# An antibody Fv against a DUF6922 protein from Bellilinea

The starting design is an antibody Fv that meets its target, a DUF6922 domain-containing protein from Bellilinea, mainly through the heavy chain. Every complex described here is a computer model, and every binding outcome is a prediction drawn from such models.

Target sequence: MTNSDRTGLPEFLRSLFWDVDFNRLNWDAHREYIAGRILESGNWNAIRWLRTTWGDDALRAYLLSRKGRGLSPPQLRYWQVVLNLPSDEVDVWIARLKTGIWEKRISG

Starting design: VH: QVQLVQSGAEVKKPGASVKVSCETSGYTEDLPAVSWVRQAPGHGLEWMGWINPEIGMPNYAQKLQGRVTMTTDTSTSTAYMELRSLRSDDTAVYYCARVNKKLRAGQYWGQGTLVTVSS VL: DIQMTQSPSSVSASVGDRVTITCRASQGINNLLAWFQHKPGKAPKLLIYAASNLLSGVPSRFSGSGSGTDFTLTISSLQPEDFATYYCQQTYSLPVTFGQGTRLEIK

Here is the predicted structure of the unmutated complex.
Amino acid sequence: MTNSDRTGLPEFLRSLFWDVDFNRLNWDAHREYIAGRILESGNWNAIRWLRTTWGDDALRAYLLSRKGRGLSPPQLRYWQVVLNLPSDEVDVWIARLKTGIWEKRISG
Amino acid sequence: QVQLVQSGAEVKKPGASVKVSCETSGYTEDLPAVSWVRQAPGHGLEWMGWINPEIGMPNYAQKLQGRVTMTTDTSTSTAYMELRSLRSDDTAVYYCARVNKKLRAGQYWGQGTLVTVSS
Amino acid sequence: DIQMTQSPSSVSASVGDRVTITCRASQGINNLLAWFQHKPGKAPKLLIYAASNLLSGVPSRFSGSGSGTDFTLTISSLQPEDFATYYCQQTYSLPVTFGQGTRLEIK
């Protein structure tokens, strides 16, 4: 076990966070950023670490609060099943992606 | 159809500062970082650093550490690069780019901003 | 820092020629190498990512190969619009580094 496994992020996550200084990432300070990247691009080890570290209840709340932003339709269906997300909400999120409407541009 | 629009050319004296802006329009979900690259006359491309706008965490080229600040304003989708204590060898065209997370390379580029530092 | 060394520094070629440009990394970078085309007065243009993947919209006469430390960019049949300076770039580790560039001129 390394120090990052006990007090910070495990070393196997480094390749996911290539665009920042990984040594400066901290779970307590950056958890939504870290979770978002793992949910979008993580392998099974990263996903398992996230579920163990944050818990499924927190992940469910995170996805609901962000309305599934950042995830593809297949990823949204996966988490719908695993986290028991409301199907009517996930259907709306996926429909929004198909229309190409950009919420960031609209919200300014 | 992602577009990056940079602020206009600037003429500065040695010792001054310059702040270049880079506004992104279009869909940016896969574009986590804003990179800054410059090219001095007669020279190649030089990476200055980049910043992830989601967490505001910059990483700078060591040569520029202490003289450069990169920031973002997510409400206007604008990134900024400020270079202080300007010298004549800072004369260059300054580019911003959005780095695509799947490509791990700058996919969309601004038009460039000429900064001239002269006595 | 990972140094990226390009060769040749410049090349003069005619339309229709096959041109090969090389890039060597000072340490292994897996396939995390990109190739850019840069023309005076324009922004750099991404051609190839992950050593060998052609970006959508880039002509098929461009190709890339290599992994580890040794990489090549090939233009199979040079066109007038290909005269530019070409740069390799690694994003394997920070700081991001470019090669010194290869200027391709018409003969």

Numbering runs sequentially along each chain, and antibody residues are labelled heavy or light. Heavy Trp50, Val99 and Arg104 gather around Trp18 in a target loop. Heavy Pro32 and Trp50 rest on target Asp19, whose backbone also hydrogen-bonds to Trp50. Heavy Asn52 hydrogen-bonds to target Asp19 and Tyr33, while heavy Glu54 and Ile55 lie against that tyrosine. Heavy Met57 covers target Val20, Arg24 and Leu25, and heavy Lys101 forms a salt bridge with target Glu40.

Each round mutates the reference, the best design so far, and is judged against it.

## Round 1: heavy Gly26→Lys and light Leu94→Phe

These mutations leave predicted binding essentially unchanged. Heavy position 26 makes no lasting contact either way. Light Leu94 only grazes the target, whereas the larger phenylalanine lies against target Val20 and Asp21. The pose shifts and heavy Asn52 loses its hydrogen bonds, which may cancel the added contact. Neither mutation is kept.

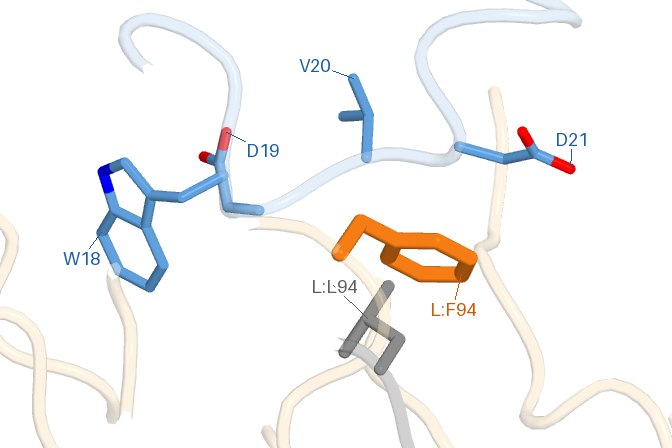
Light Leu94→Phe beside target Trp18, Asp19, Val20 and Asp21, with the old side chain gray, the new one orange and the target's residues blue. These views use one predicted model apiece and draw its polar contacts as dashes; the text goes by what most predictions agree on, which may be fewer bonds.

## Round 2: heavy Trp50→Leu

The leucine variant is predicted to bind about as well as the reference. In this CDR-H2 position, leucine still touches target Asp19 but gives up the backbone hydrogen bond and the packing on target Trp18. As the Fv shifts, light Thr91 and Leu94 reach target Trp18 and Val20, perhaps compensating. Tryptophan stays.

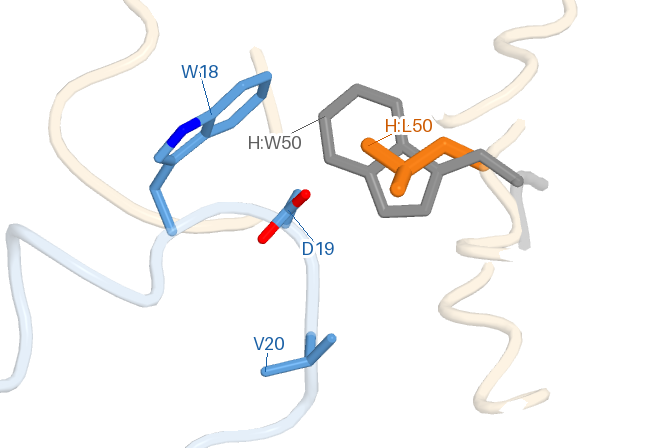
Heavy Trp50→Leu with target Trp18, Asp19 and Val20.

## Round 3: heavy Pro32→Lys and Pro58→Tyr

The pair comes out level in the prediction. In CDR-H1, heavy Lys32 trades proline's packing on target Asp19 for a positive charge near target Arg37, a potential repulsion that brings no evident net penalty. Heavy position 58 only brushes target Arg24 with either side chain. The starting design remains the reference.

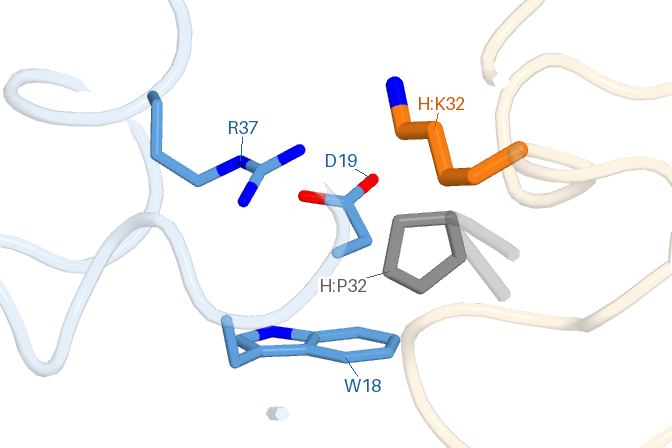
Heavy Pro32→Lys with target Trp18, Asp19 and Arg37.

## Round 4: heavy Pro32→Ser and Trp50→Tyr

Predicted binding is stronger, and both mutations are carried forward. Heavy Ser32 sits lightly against target Trp18, Asp19 and Arg37. Heavy Tyr50 preserves the packing on target Trp18 and Asp19 but lacks the backbone hydrogen bond. These contacts do not explain the gain, and this round cannot divide the credit.

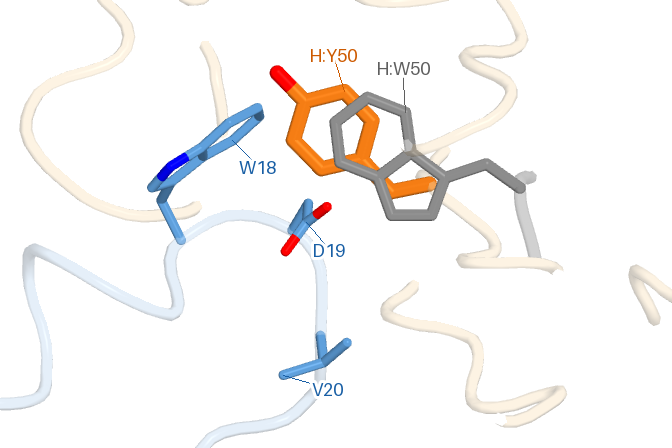
Heavy Trp50→Tyr with target Trp18, Asp19 and Val20.

## Round 5: heavy Tyr50→Ile and Ile55→Tyr

This variant falls far behind in the prediction and is dropped. Heavy Tyr50 lies on target Trp18 and Asp19 in the reference, and heavy Ile55 on target Tyr33, but the variant has no reliable placement. A branched side chain at 50 or a bulky ring at 55 could be responsible.

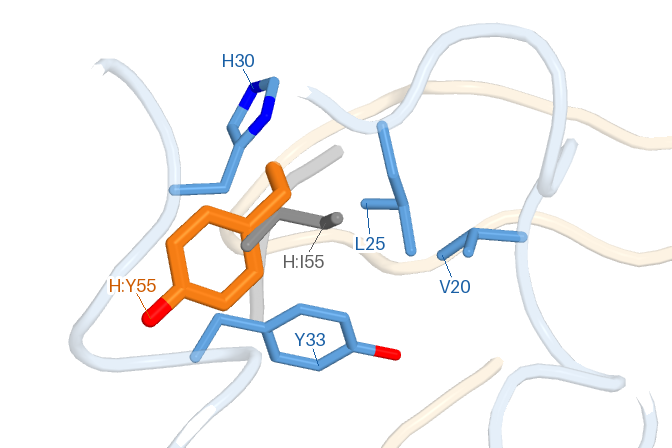
Heavy Ile55→Tyr with target Val20, Leu25, His30 and Tyr33.

## Round 6: heavy Met57→Tyr, Pro58→Arg and Arg104→Tyr

Predicted binding is much weaker, so the reference stands. The mutations remove heavy Met57 from target Val20, Asp21, Arg24 and Leu25, heavy Arg104 from target Trp18, and a marginally involved proline. Rigid rings may fit poorly where flexible side chains lay, but the modelled complex is too uncertain to show new contacts or assign blame.

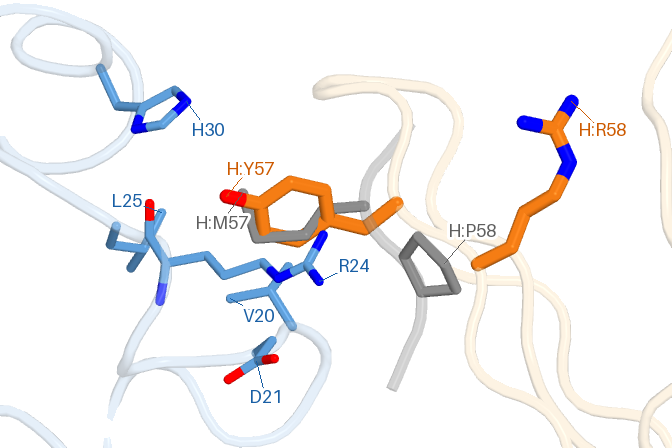
Heavy Met57→Tyr and Pro58→Arg with target Val20, Asp21, Arg24, Leu25 and His30.

## Round 7: heavy Asn52→Gln

The glutamine variant is predicted to bind better and becomes the reference. Both amides hydrogen-bond to target Asp19 and Tyr33 and lie against Val20 and Tyr33. The differences appear nearby: heavy Ser32 gains a hydrogen bond to target Arg37, and the backbone of heavy Pro58 gains one to target Arg24. The extra methylene may let the surrounding loops settle more favorably.

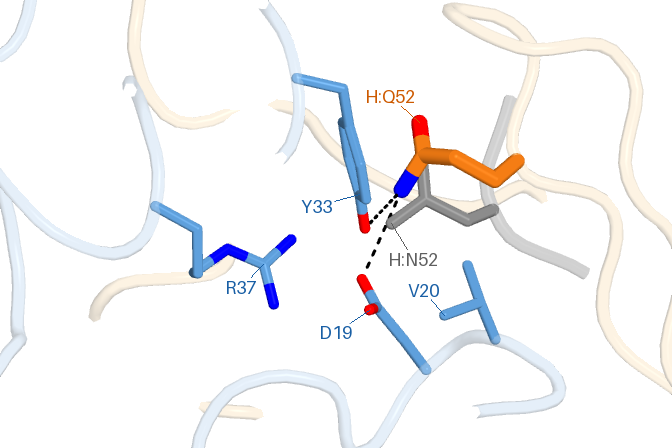
Heavy Asn52→Gln with target Asp19, Val20, Tyr33 and Arg37.

## Round 8: heavy Tyr50→Trp

Restoring tryptophan improves predicted binding, and it is retained. Both rings cover target Trp18 and Asp19, but the indole recovers the hydrogen bond to the Asp19 backbone. Heavy Ile55 also reaches target Val20. These gains apparently outweigh lost hydrogen bonds from heavy Ser32 to target Arg37 and from heavy Gln52 to target Tyr33. The result hints that serine drove the gain in round 4, although position 52 has since changed.

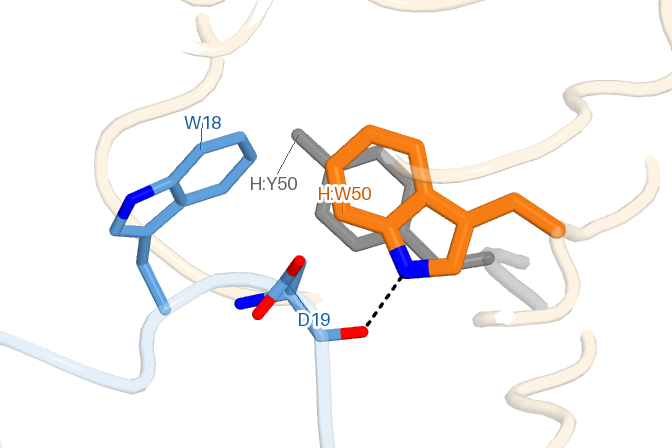
Heavy Tyr50→Trp with target Trp18 and Asp19.

## Round 9: heavy Glu29→Phe and Gln107→Thr

The double mutant is predicted to bind far worse and is set aside. Heavy Glu29 in CDR-H1 lies against target Arg69 and hydrogen-bonds to the backbone of Gly70, while phenylalanine holds neither contact. The pose moves, and heavy Ser32 loses a hydrogen bond to target Asp19. Heavy position 107 has no steady contact in either form, making the glutamate's loss the likelier cause, though it is not isolated.

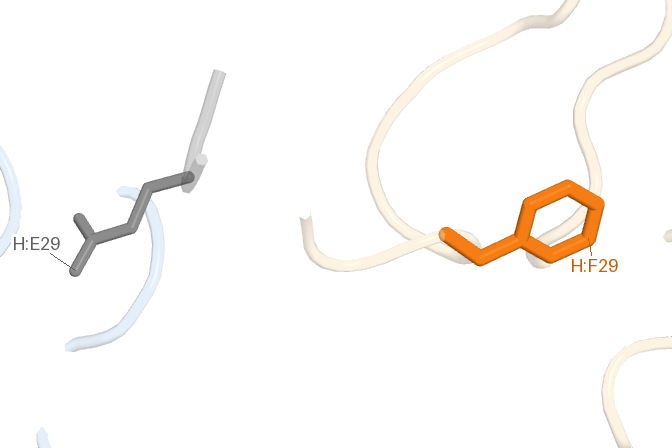
Heavy Glu29→Phe, with the old binder laid onto the new pose and no target residue close enough to draw.

## Round 10: heavy Gln52→Asn

The reversal comes out behind in the prediction, and glutamine stays. Asparagine keeps the hydrogen bond to target Asp19 and adds one to target Tyr33, but no longer packs against that ring. In the shifted pose, heavy Ser32 also loses its bond to target Asp19. As in round 7, the longer amide seems to suit its neighbors better.

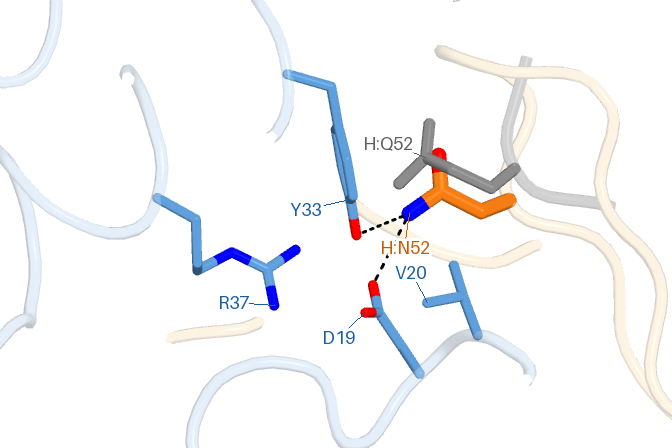
Heavy Gln52→Asn with target Asp19, Val20, Tyr33 and Arg37.

## Round 11: heavy Glu29→Ser, heavy Gln52→Asn and light Thr91→Asn

Predicted binding is reduced, and none of these mutations is adopted. Heavy Ser29 loses glutamate's hold on target Arg69 and Gly70, and heavy Asn52 again swaps packing on target Tyr33 for a hydrogen bond. Light Asn91 adds only a glancing contact with target Trp18. Since Asn52 alone is unfavorable, the cost of Ser29 remains uncertain.

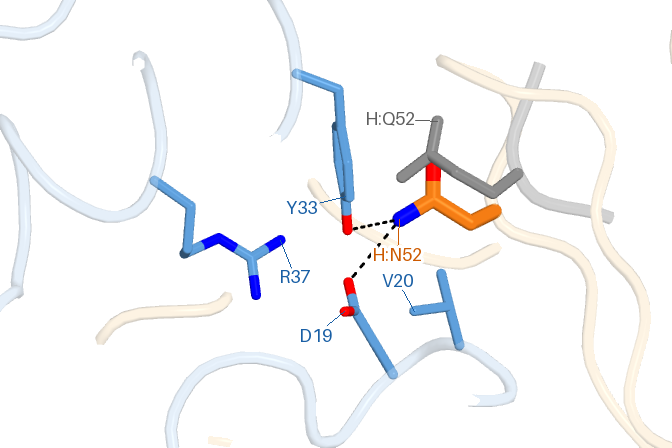
Heavy Gln52→Asn with target Asp19, Val20, Tyr33 and Arg37.

## Round 12: heavy Asn100→Ile

Predicted binding stays about the same. Neither side chain at this CDR-H3 position engages the target consistently, which may explain why it tolerates a switch from polar to hydrophobic. Heavy Gln52 gains some packing on target Asp19, but the reference is unchanged.

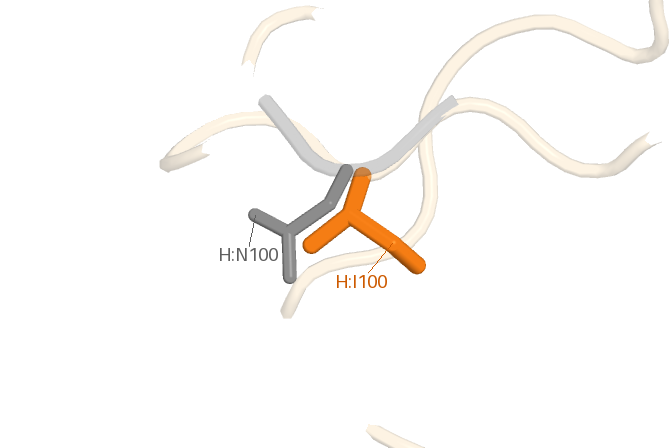
Heavy Asn100→Ile, with no target residue close enough to draw.

## Round 13: heavy Lys101→Ser, heavy Arg104→Leu and light Ser56→Phe

These mutations sharply weaken predicted binding and are discarded. Both CDR-H3 replacements still touch target Trp18, but serine cannot reproduce the salt bridge from heavy Lys101 to target Glu40. Light position 56 makes no steady contact before or after. The lost charge pair is a plausible cause, although the pose also shifts and the other mutations may contribute.

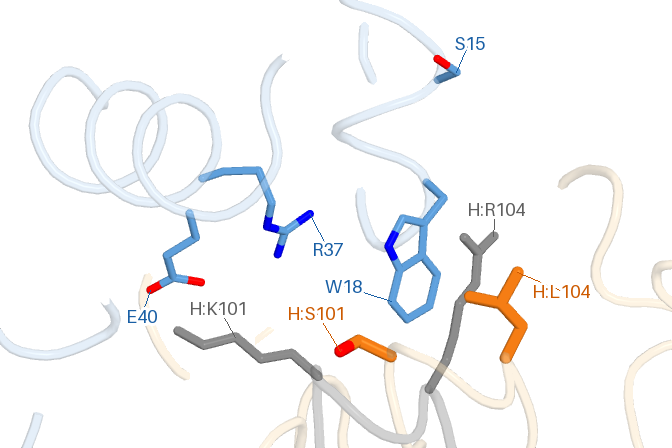
Heavy Lys101→Ser and Arg104→Leu with target Ser15, Trp18, Arg37 and Glu40.

## Round 14: heavy Pro53→Thr, heavy Asn100→Ile and light Pro95→Thr

The combination comes out ahead in the prediction and becomes the reference. None of these positions holds a steady target contact, before or after. Instead the pose adjusts: heavy Ser32 packs against target Trp18, heavy Gln52 against Asp19, and light Leu94 replaces heavy Met57 on target Asp21. Ile100 alone was neutral, so removing one or both prolines may help the loops reseat, possibly in concert with it.

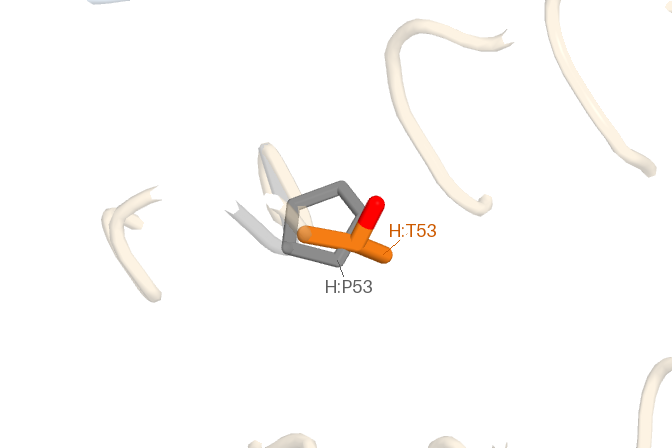
Heavy Pro53→Thr, with no target residue close enough to draw.

## Round 15: heavy Met57→Glu

Predicted binding drops steeply, and methionine stays. Glutamate forms a salt bridge with target Arg24 but surrenders methionine's packing on that residue and on target Val20. The pose shifts, breaking a salt bridge between heavy Glu29 and target Arg69. This patch appears to value nonpolar coverage above a complementary charge.

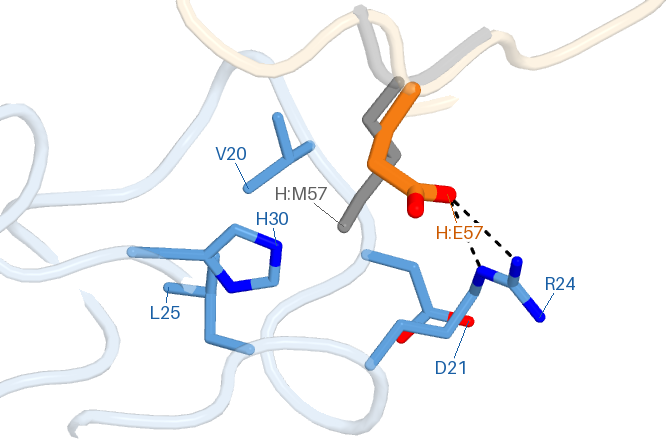
Heavy Met57→Glu with target Val20, Asp21, Arg24, Leu25 and His30.

## The resulting design

The best design is that of round 14, with a confidently modelled interface and far stronger predicted binding than the start. It carries heavy Pro32→Ser, Asn52→Gln, Pro53→Thr and Asn100→Ile, together with light Pro95→Thr.

Final design: VH: QVQLVQSGAEVKKPGASVKVSCETSGYTEDLSAVSWVRQAPGHGLEWMGWIQTEIGMPNYAQKLQGRVTMTTDTSTSTAYMELRSLRSDDTAVYYCARVIKKLRAGQYWGQGTLVTVSS VL: DIQMTQSPSSVSASVGDRVTITCRASQGINNLLAWFQHKPGKAPKLLIYAASNLLSGVPSRFSGSGSGTDFTLTISSLQPEDFATYYCQQTYSLTVTFGQGTRLEIK

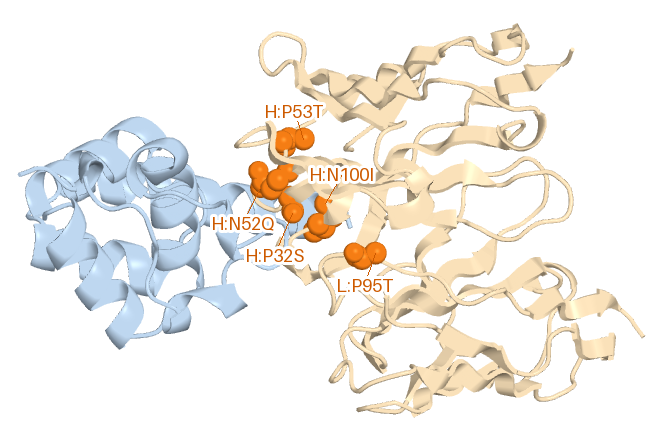
The whole final complex, with the target pale blue, the binder pale orange and side chains that differ from the start as orange spheres.

## What the target wants from a binder

The predictions favor close coverage of the target loop from Trp18 to Asp21. Tryptophan at heavy 50 supplies both packing and a backbone hydrogen bond, and outperforms tyrosine, although leucine was tolerated in the starting design. A small polar serine at heavy 32 and glutamine, rather than asparagine, at heavy 52 engage target Asp19. Nonpolar heavy Ile55 and Met57 cover target Val20 and its neighbors, while heavy Val99 and Arg104 flank target Trp18.

The favored designs also keep heavy Glu29 opposite target Arg69 and heavy Lys101 opposite target Glu40, and replace the prolines at heavy 53 and light 95 with threonine, though this evidence comes from combined mutations. The clearest thing to avoid is glutamate at heavy 57, despite its salt bridge. Tyrosine at heavy 55, 57 or 104 and isoleucine at heavy 50 also warrant caution, since each appears only in a combination predicted to bind far worse.